The site on Streptomyces excisionase poses a mixed chemical problem. One helix exposes small and branched hydrophobic side chains, with glutamates at one end and a lysine and a proline-containing loop at the other. A binder has to cover the nonpolar surface without stranding the nearby charges and backbone groups away from water or a partner.

The target sequence is: MPSPLLTDIYAAALSVKQRPATVRKWVNRGELTHHGYDHRRRVVVDLEELQALVIAKQTPQDVNAA

The binder is a 116-residue nanobody (VHH), which starts as: QLQLVESGGGLVQAGGSMRLSCAASGTSRIYAMGWHRQAPGKQRELVAKIIGKGPEYDDSVKGRFTISRDNTKNTVYLQMNSLKVEDTAVYYCAAVGVSYGPRYYWGQGTQVTVSS

In silico complex, binder last:
Amino acid sequence: MPSPLLTDIYAAALSVKQRPATVRKWVNRGELTHHGYDHRRRVVVDLEELQALVIAKQTPQDVNAA
Amino acid sequence: QLQLVESGGGLVQAGGSMRLSCAASGTSRIYAMGWHRQAPGKQRELVAKIIGKGPEYDDSVKGRFTISRDNTKNTVYLQMNSLKVEDTAVYYCAAVGVSYGPRYYWGQGTQVTVSS
């Protein structure tokens, strides 16, 4: 079973080309799991979950179309 | 890896109700589940989906359709009330799995036909 890729919200947002405020909004709405805080008090998220969220918000034809 | 199996489709009179079910099995953790439909000669379109805590609906079905998810059975349901002829389509279950890279998975579809 793959392990979660935990990272801070700023690194996570950069990785998926989103604004940190957008990712924080998703956490606040419960669309993305809050994995606590790092030593600098930044919200921690699972990067794979974030990638899945981004895909789930896209039109499936754009993601899975051949 | 996920397999999705739809059930519950069929023929129904306009104004009637129908409930679709979709069971997911496999090794991937499921992040999101939903329903799409494709009417003859049209592109597949979103009907409803569940991401996190709340459902989202296409405007054409709001107030008539209800999506729900039973996490203990990895099953998603679509309760369709006040059906209209324009709801006639093949309904596809969709899921976003997280394991083995995030991606969409699709069922084979179930036909819903609404007669006037």

All structures and binding effects described here are computed, and none is measured. Residues are numbered sequentially along each chain, not by an antibody scheme.

At the start, the nanobody meets the helix with all three binding loops (CDR1 to CDR3), while its framework residues His36 and Trp106 rest against target Pro60. Each design mutates the parent sequence, meaning the best nanobody so far.

## Design 1: G97P

G97P, in CDR3, is predicted to stabilize the complex. Gly97 has no steady contact with the target, and Pro97 only grazes target Ala52, so contacts explain little. Proline restricts the backbone and may hold the loop in a useful shape. The mutation joins the parent sequence.

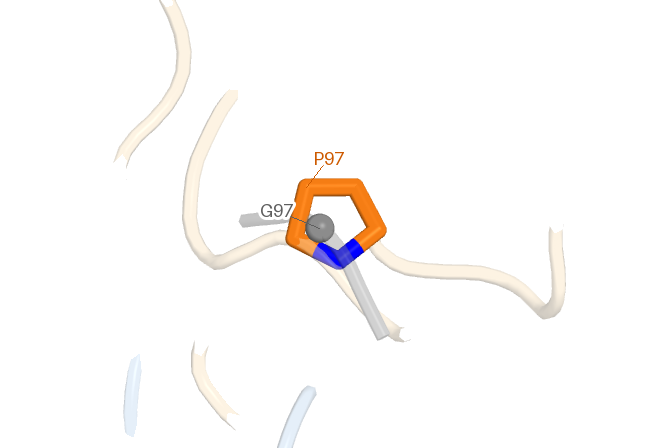
G97P, with no target residue near enough to draw; close-ups show old side chains in gray, new ones in orange and target residues in blue. The close-ups each come from a single predicted structure, whose polar contacts are dashed; some don't hold up in repeat predictions, and the text doesn't count them.

## Design 2: V98R and Y104I

The CDR3 pair V98R and Y104I gives a far poorer predicted binder. In the parent, Val98 lies against target Glu48 and Glu49, while Tyr104 covers target Ile55 and Pro60 and hydrogen-bonds to the target backbone at Ala56 and Gln58. Arginine might seem suited to the glutamates, but the model cannot place this variant reliably, and neither mutation can be blamed alone.

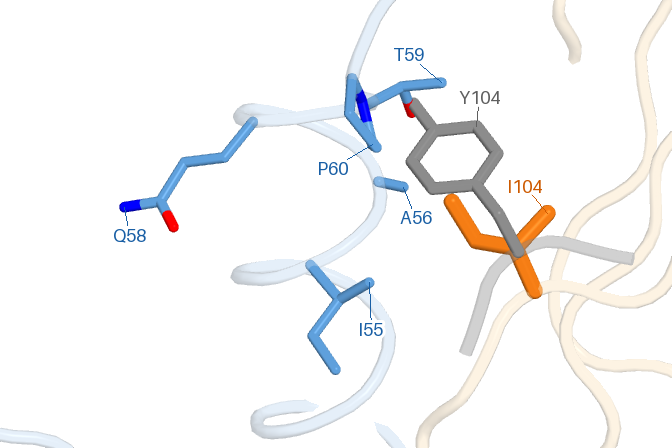
Y104I beside target Ile55, Ala56, Gln58 and Pro60.

## Design 3: R29G

R29G, in CDR1, is predicted to be harmful. Arg29 only brushes target Glu49, but glycine loses even that. Binder Val98 also comes off that glutamate, and binder Glu56 ends up near the like charge of target Glu31. A positive charge plausibly helps beside this acidic surface, and Arg29 stays.

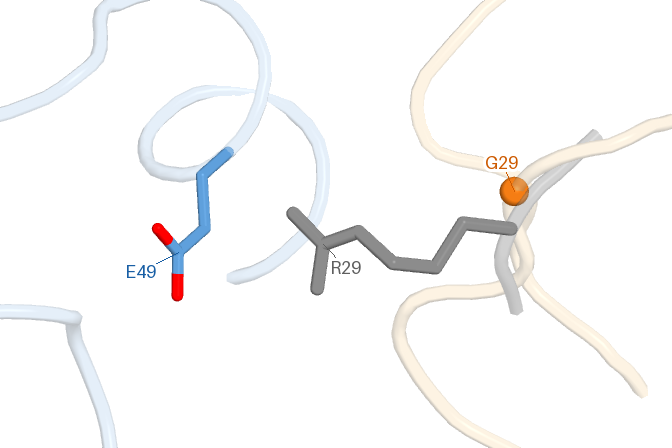
R29G beside target Glu49.

## Design 4: Y100F and Y104L

With Y100F and Y104L in CDR3, the nanobody is less likely to bind, by the model. Tyr100 hardly reaches target Glu48, whereas Tyr104 supplies both packing and hydrogen bonds. Leucine lacks the ring and the hydroxyl, which makes it the likelier cause, though there is no dependable structure to check.

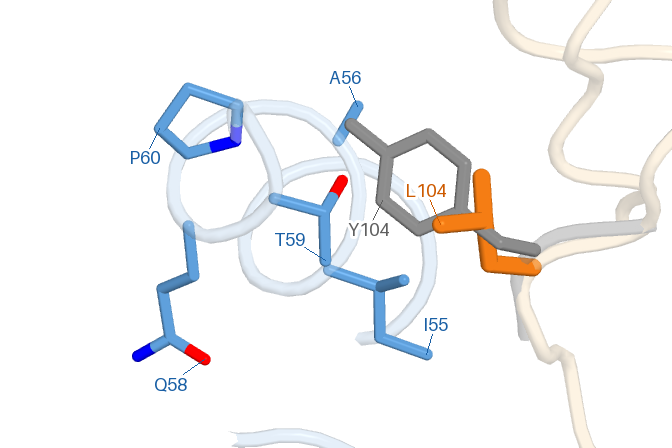
Y104L with target Ile55, Ala56, Gln58 and Pro60.

## Design 5: I51L and G52Y

I51L and G52Y, neighbors in CDR2, make a better predicted binder. Ile51 sits against target Ala56 and Lys57, while Leu51 keeps only a light touch on Ala56. Gly52 skims target Gly30 and Glu31, while Tyr52 packs against target Glu31 and Glu49. The added ring may outweigh the lost packing, although the two effects are not separated. Both mutations are carried forward.

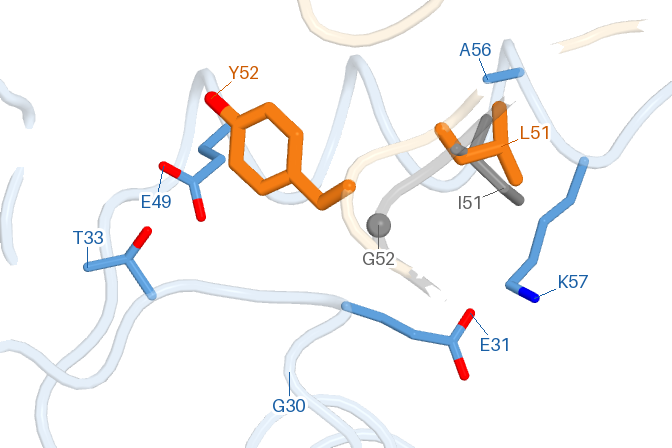
G52Y and I51L among target Gly30, Glu31, Glu49, Ala56 and Lys57.

## Design 6: R29K and Y104M

R29K in CDR1 and Y104M in CDR3 are together predicted to destabilize the complex severely. In the current parent, Arg29 forms salt bridges with target Asp46 and Glu49. Lysine keeps the charge but lacks arginine's broad hydrogen-bonding group, and methionine cannot reproduce Tyr104's bonds to the target backbone. Either could matter, as no trustworthy bound arrangement emerges.

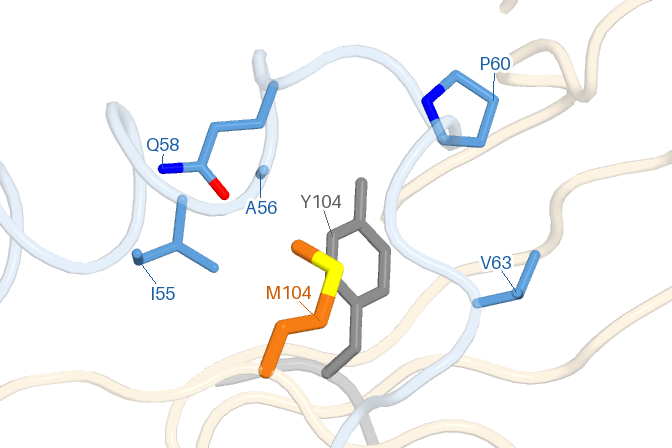
Y104M near target Ile55, Ala56, Gln58 and Pro60.

## Design 7: P97A and Y104F

Combining P97A and Y104F in CDR3 leaves the design far less likely to bind, by the model, which finds no convincing placement for it. Alanine relaxes the proline's backbone constraint near target Ala52. Phenylalanine retains a ring for target Ile55 and Pro60 but drops the hydrogen-bonding hydroxyl. A looser loop, the missing hydroxyl or both may be responsible.

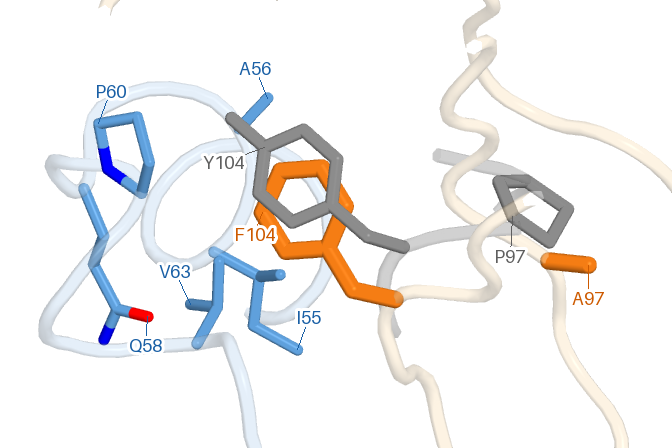
Y104F and P97A with target Ile55, Ala56, Gln58 and Pro60.

## Design 8: R29H and S99Y

R29H in CDR1 with S99Y in CDR3 is predicted to be very harmful. Where Ser99 just reaches target Pro2 and Glu48, Tyr99 packs against both and hydrogen-bonds to target Asp46. However, His29 loses both salt bridges, and binder Tyr52 slips off target Glu49. Histidine is shorter than arginine and mostly neutral, and the new contacts apparently fail to compensate.

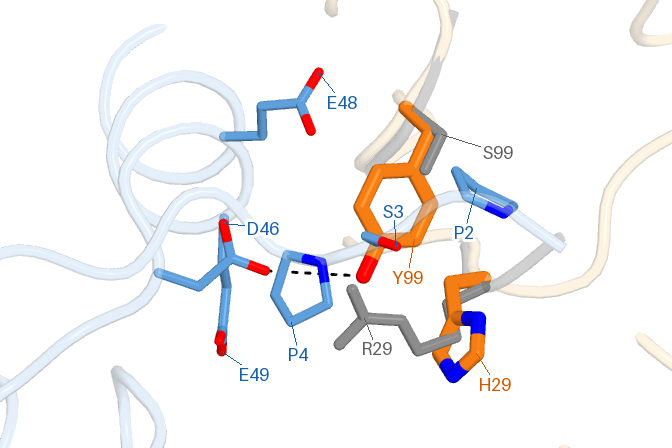
S99Y and R29H with target Pro2, Asp46, Glu48 and Glu49.

## Design 9: V96L and S99N

The CDR3 mutations V96L and S99N yield a poorer predicted binder. Leu96 covers target Ala52, Ile55 and Ala56 just as valine does, and Asn99 gains packing with target Pro2 and a hydrogen bond to target Glu48. Yet binder Tyr104 loses both of its bonds to the target backbone. Perhaps the bulkier leucine shifts the fit against the helix, though Asn99 could also contribute.

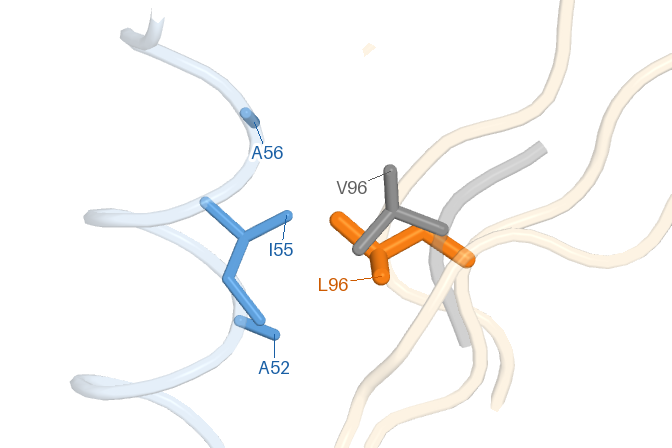
V96L against target Ala52, Ile55 and Ala56.

## Design 10: Y31L and K49M

Y31L in CDR1 plus K49M in CDR2 is predicted to destabilize the complex greatly. In the parent, Tyr31 hydrogen-bonds to the backbone of target Glu31 and lies against target Glu31, Glu49, Ala52, Leu53 and Ala56. Binder Lys49 bonds to the backbone of target Ala56. Neither nonpolar replacement can supply such a bond, which may be why the model settles on no clear complex.

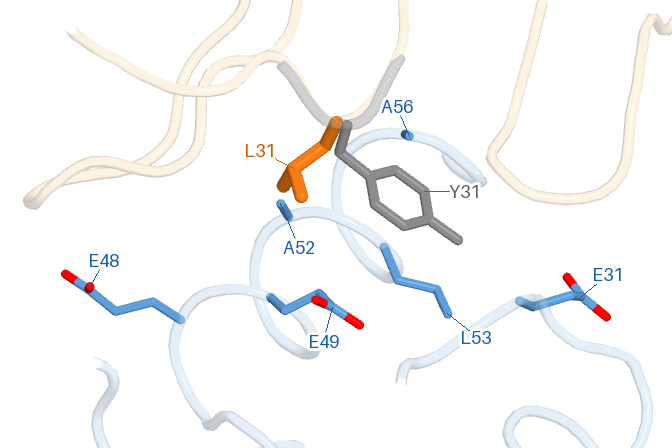
Y31L, laid onto the parent's pose, with target Glu31, Glu49, Ala52, Leu53 and Ala56.

## Design 11: Y52S and Y100F

Y52S in CDR2 and Y100F in CDR3 make binding less likely, by the model. Ser52 trades the ring's packing against target Glu31 and Glu49 for hydrogen bonds to the target backbone at Gly30 and Glu31. Phe100 meets target Pro2, where Tyr100 has no lasting contact. New hydrogen bonds must displace bonds to water, so they may not repay the lost ring, although Y100F is not cleared.

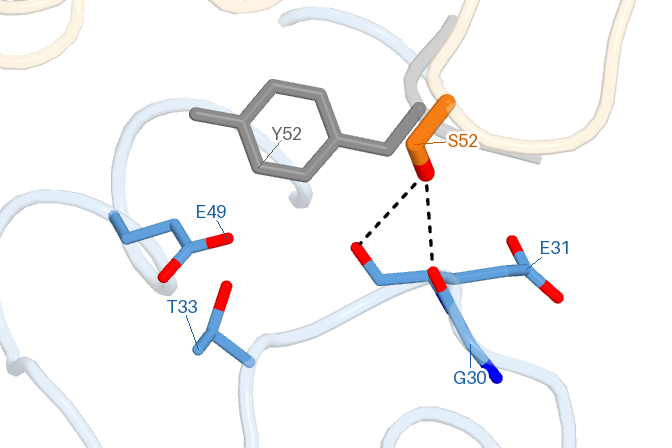
Y52S with target Gly30, Glu31, Thr33 and Glu49.

## Design 12: K49N

K49N alone, in CDR2, is predicted to be harmful. The hydrogen bond from Lys49 to the backbone of target Ala56 disappears, and Asn49 finds no steady partner on the target. Asparagine can donate a hydrogen bond but is probably too short to span this gap.

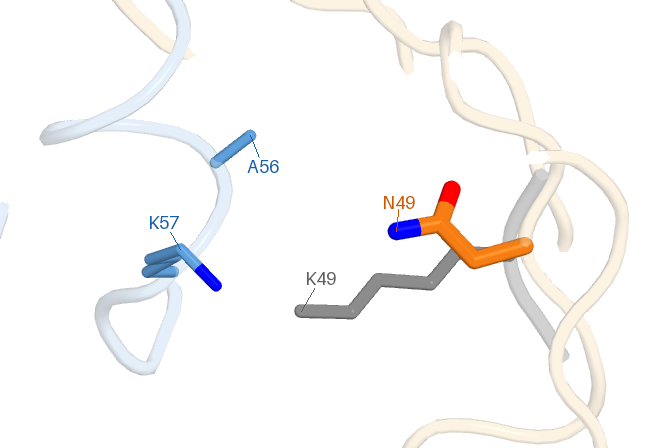
K49N near target Ala56 and Lys57.

## Design 13: Y31L

By itself, the CDR1 mutation Y31L produces a far poorer predicted binder. Leucine holds on to target Ala52 and Leu53 but gives up the hydrogen bond and the rest of tyrosine's packing. Binder Tyr52 also parts from target Glu49, and binder Val98 from target Glu48. Tyr31 thus appears to help seat all three loops, and its loss could suffice to explain Design 10.

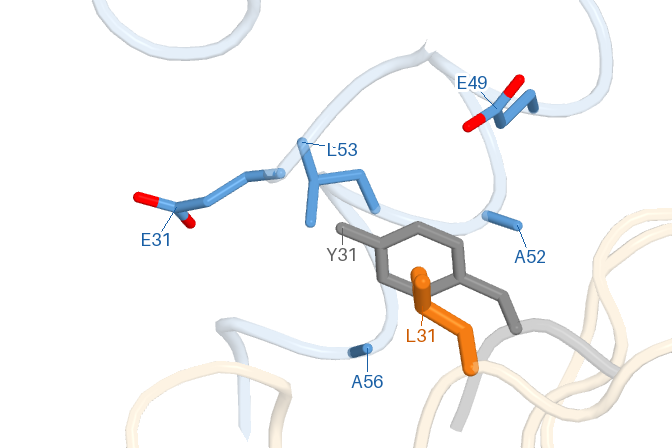
Y31L among target Glu31, Glu49, Ala52, Leu53 and Ala56.

## Design 14: K53G and S99V

K53G in CDR2 with S99V in CDR3 is predicted to be helpful. Lys53 packs and forms a salt bridge with target Glu31, but also lies near the positive charge of target Lys57. Gly53 merely grazes target Gly30 and Glu31, and binder Leu51 now settles onto target Ala56. Val99, like serine, stays marginal, brushing target Pro2. Relief of repulsion and closer packing may outweigh the salt bridge, but the credit belongs to the pair, and both enter the parent sequence.

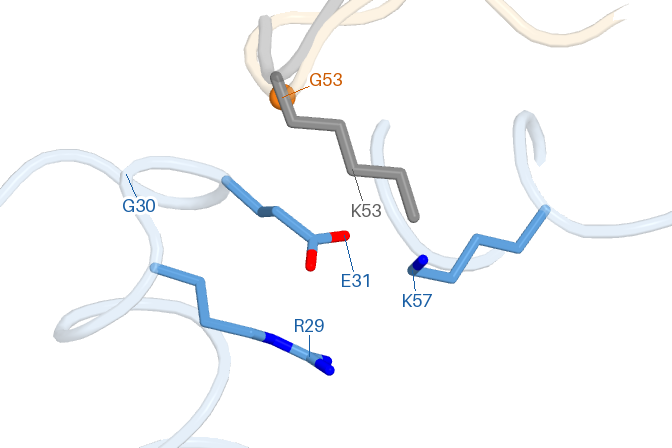
K53G with the target's Arg29, Gly30, Glu31 and Lys57.

## Design 15: P102T

P102T, in CDR3, is predicted to stabilize the complex. Pro102 rests on target Gln51, whereas Thr102 also reaches target Ala52, and the backbone of binder Tyr100 gains a hydrogen bond to target Glu48. Releasing the proline constraint may let this stretch of loop follow the helix more closely. The mutation is kept.

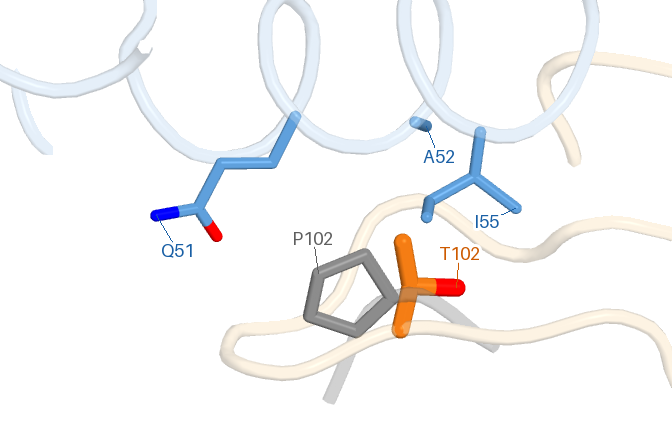
P102T beside target Gln51, Ala52 and Ile55.

## Design 16: Y105T

Y105T, in CDR3, is predicted to be harmless, with no clear gain either. Neither tyrosine nor threonine touches the target steadily, which fits a position outside the working interface. The parent sequence retains Tyr105.

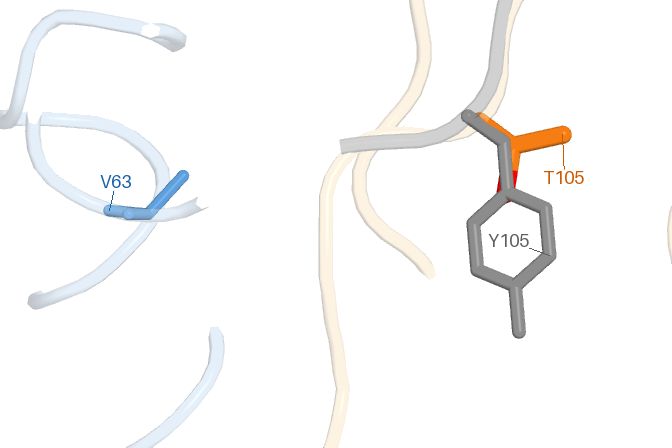
Y105T with target Val63.

## Design 17: K49V and Y105M

With K49V in CDR2 and Y105M in CDR3, the design is much less likely to bind, by the model, and its position on the target is uncertain. Valine cannot replace lysine's hydrogen bond to the backbone of target Ala56. Since position 105 tolerates threonine, K49V is the stronger suspect, although methionine is not tested there alone.

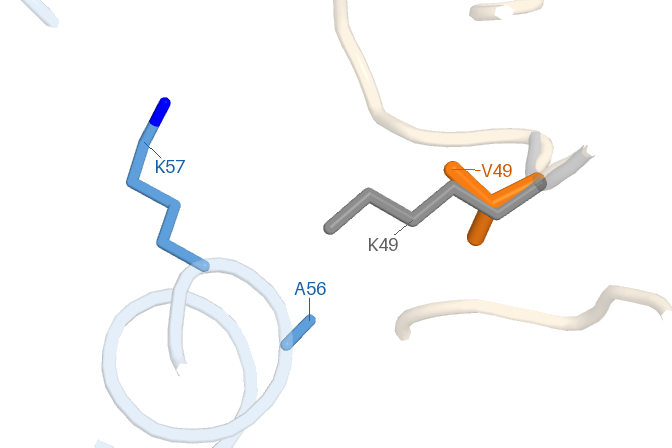
K49V, laid onto the parent's pose, near target Ala56 and Lys57.

## Design 18: L51V and V99N

L51V in CDR2 and V99N in CDR3 give a much poorer predicted binder. The shorter Val51 scarcely reaches target Ala56, which Leu51 packs against. Position 99 stays peripheral, with valine skimming target Glu48 and Gln51, and asparagine target Pro2 and Glu48. These small contact changes do not explain so large a drop.

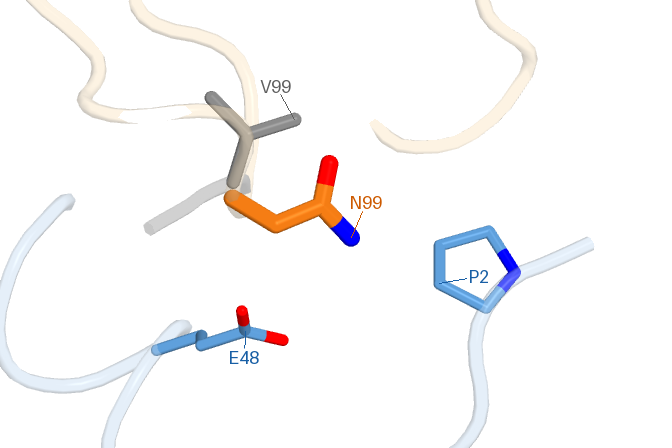
V99N near target Pro2 and Glu48.

## The best design and what the target wants

Design 15 is the best of the series and a far better predicted binder than the start. It carries I51L, G52Y, K53G, G97P, S99V and P102T, and its interface is modelled with confidence.

Its sequence is: QLQLVESGGGLVQAGGSMRLSCAASGTSRIYAMGWHRQAPGKQRELVAKILYGGPEYDDSVKGRFTISRDNTKNTVYLQMNSLKVEDTAVYYCAAVPVVYGTRYYWGQGTQVTVSS

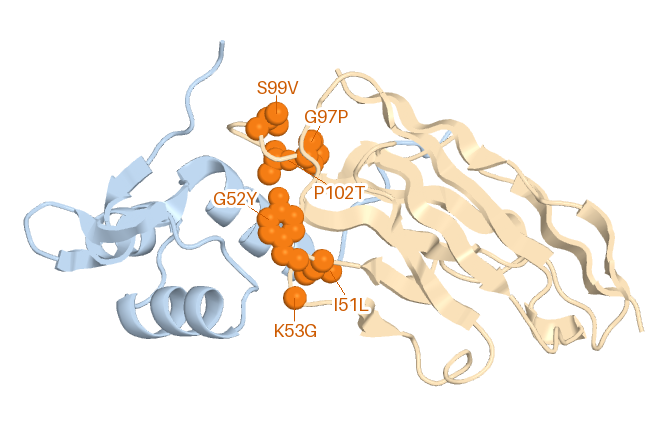
The final complex, with the target pale blue, the binder pale orange and side chains that differ from the start as orange spheres.

The predictions favor a nonpolar cover for the target helix, fastened by hydrogen bonds to the target backbone. Binder Tyr31 and Tyr104 do both jobs, bonding at target Glu31 and Ala56 respectively. The evidence for Tyr31 is direct, while every replacement of Tyr104 fares worse but comes with a second mutation. Binder Val96, Leu51 and Thr102 fill in along the helix, and binder His36 and Trp106 cover target Pro60, though those two are never varied.

Around this core, the model prefers long, positive side chains with specific partners: binder Arg29 for target Asp46 and Glu49, and binder Lys49 for the backbone of target Ala56. It also favors proline at binder position 97 and, as members of paired mutations, tyrosine at 52, glycine at 53 and valine at 99. Position 105 appears to have some freedom.

The predictions argue against stripping the ring or hydroxyl from the two anchoring tyrosines and against shortening binder Arg29 or Lys49. More tentatively, they disfavor extra bulk at binder position 96 and a positive charge at 53, close to target Lys57. New contacts at the rim do not appear to repay the loss of these central interactions.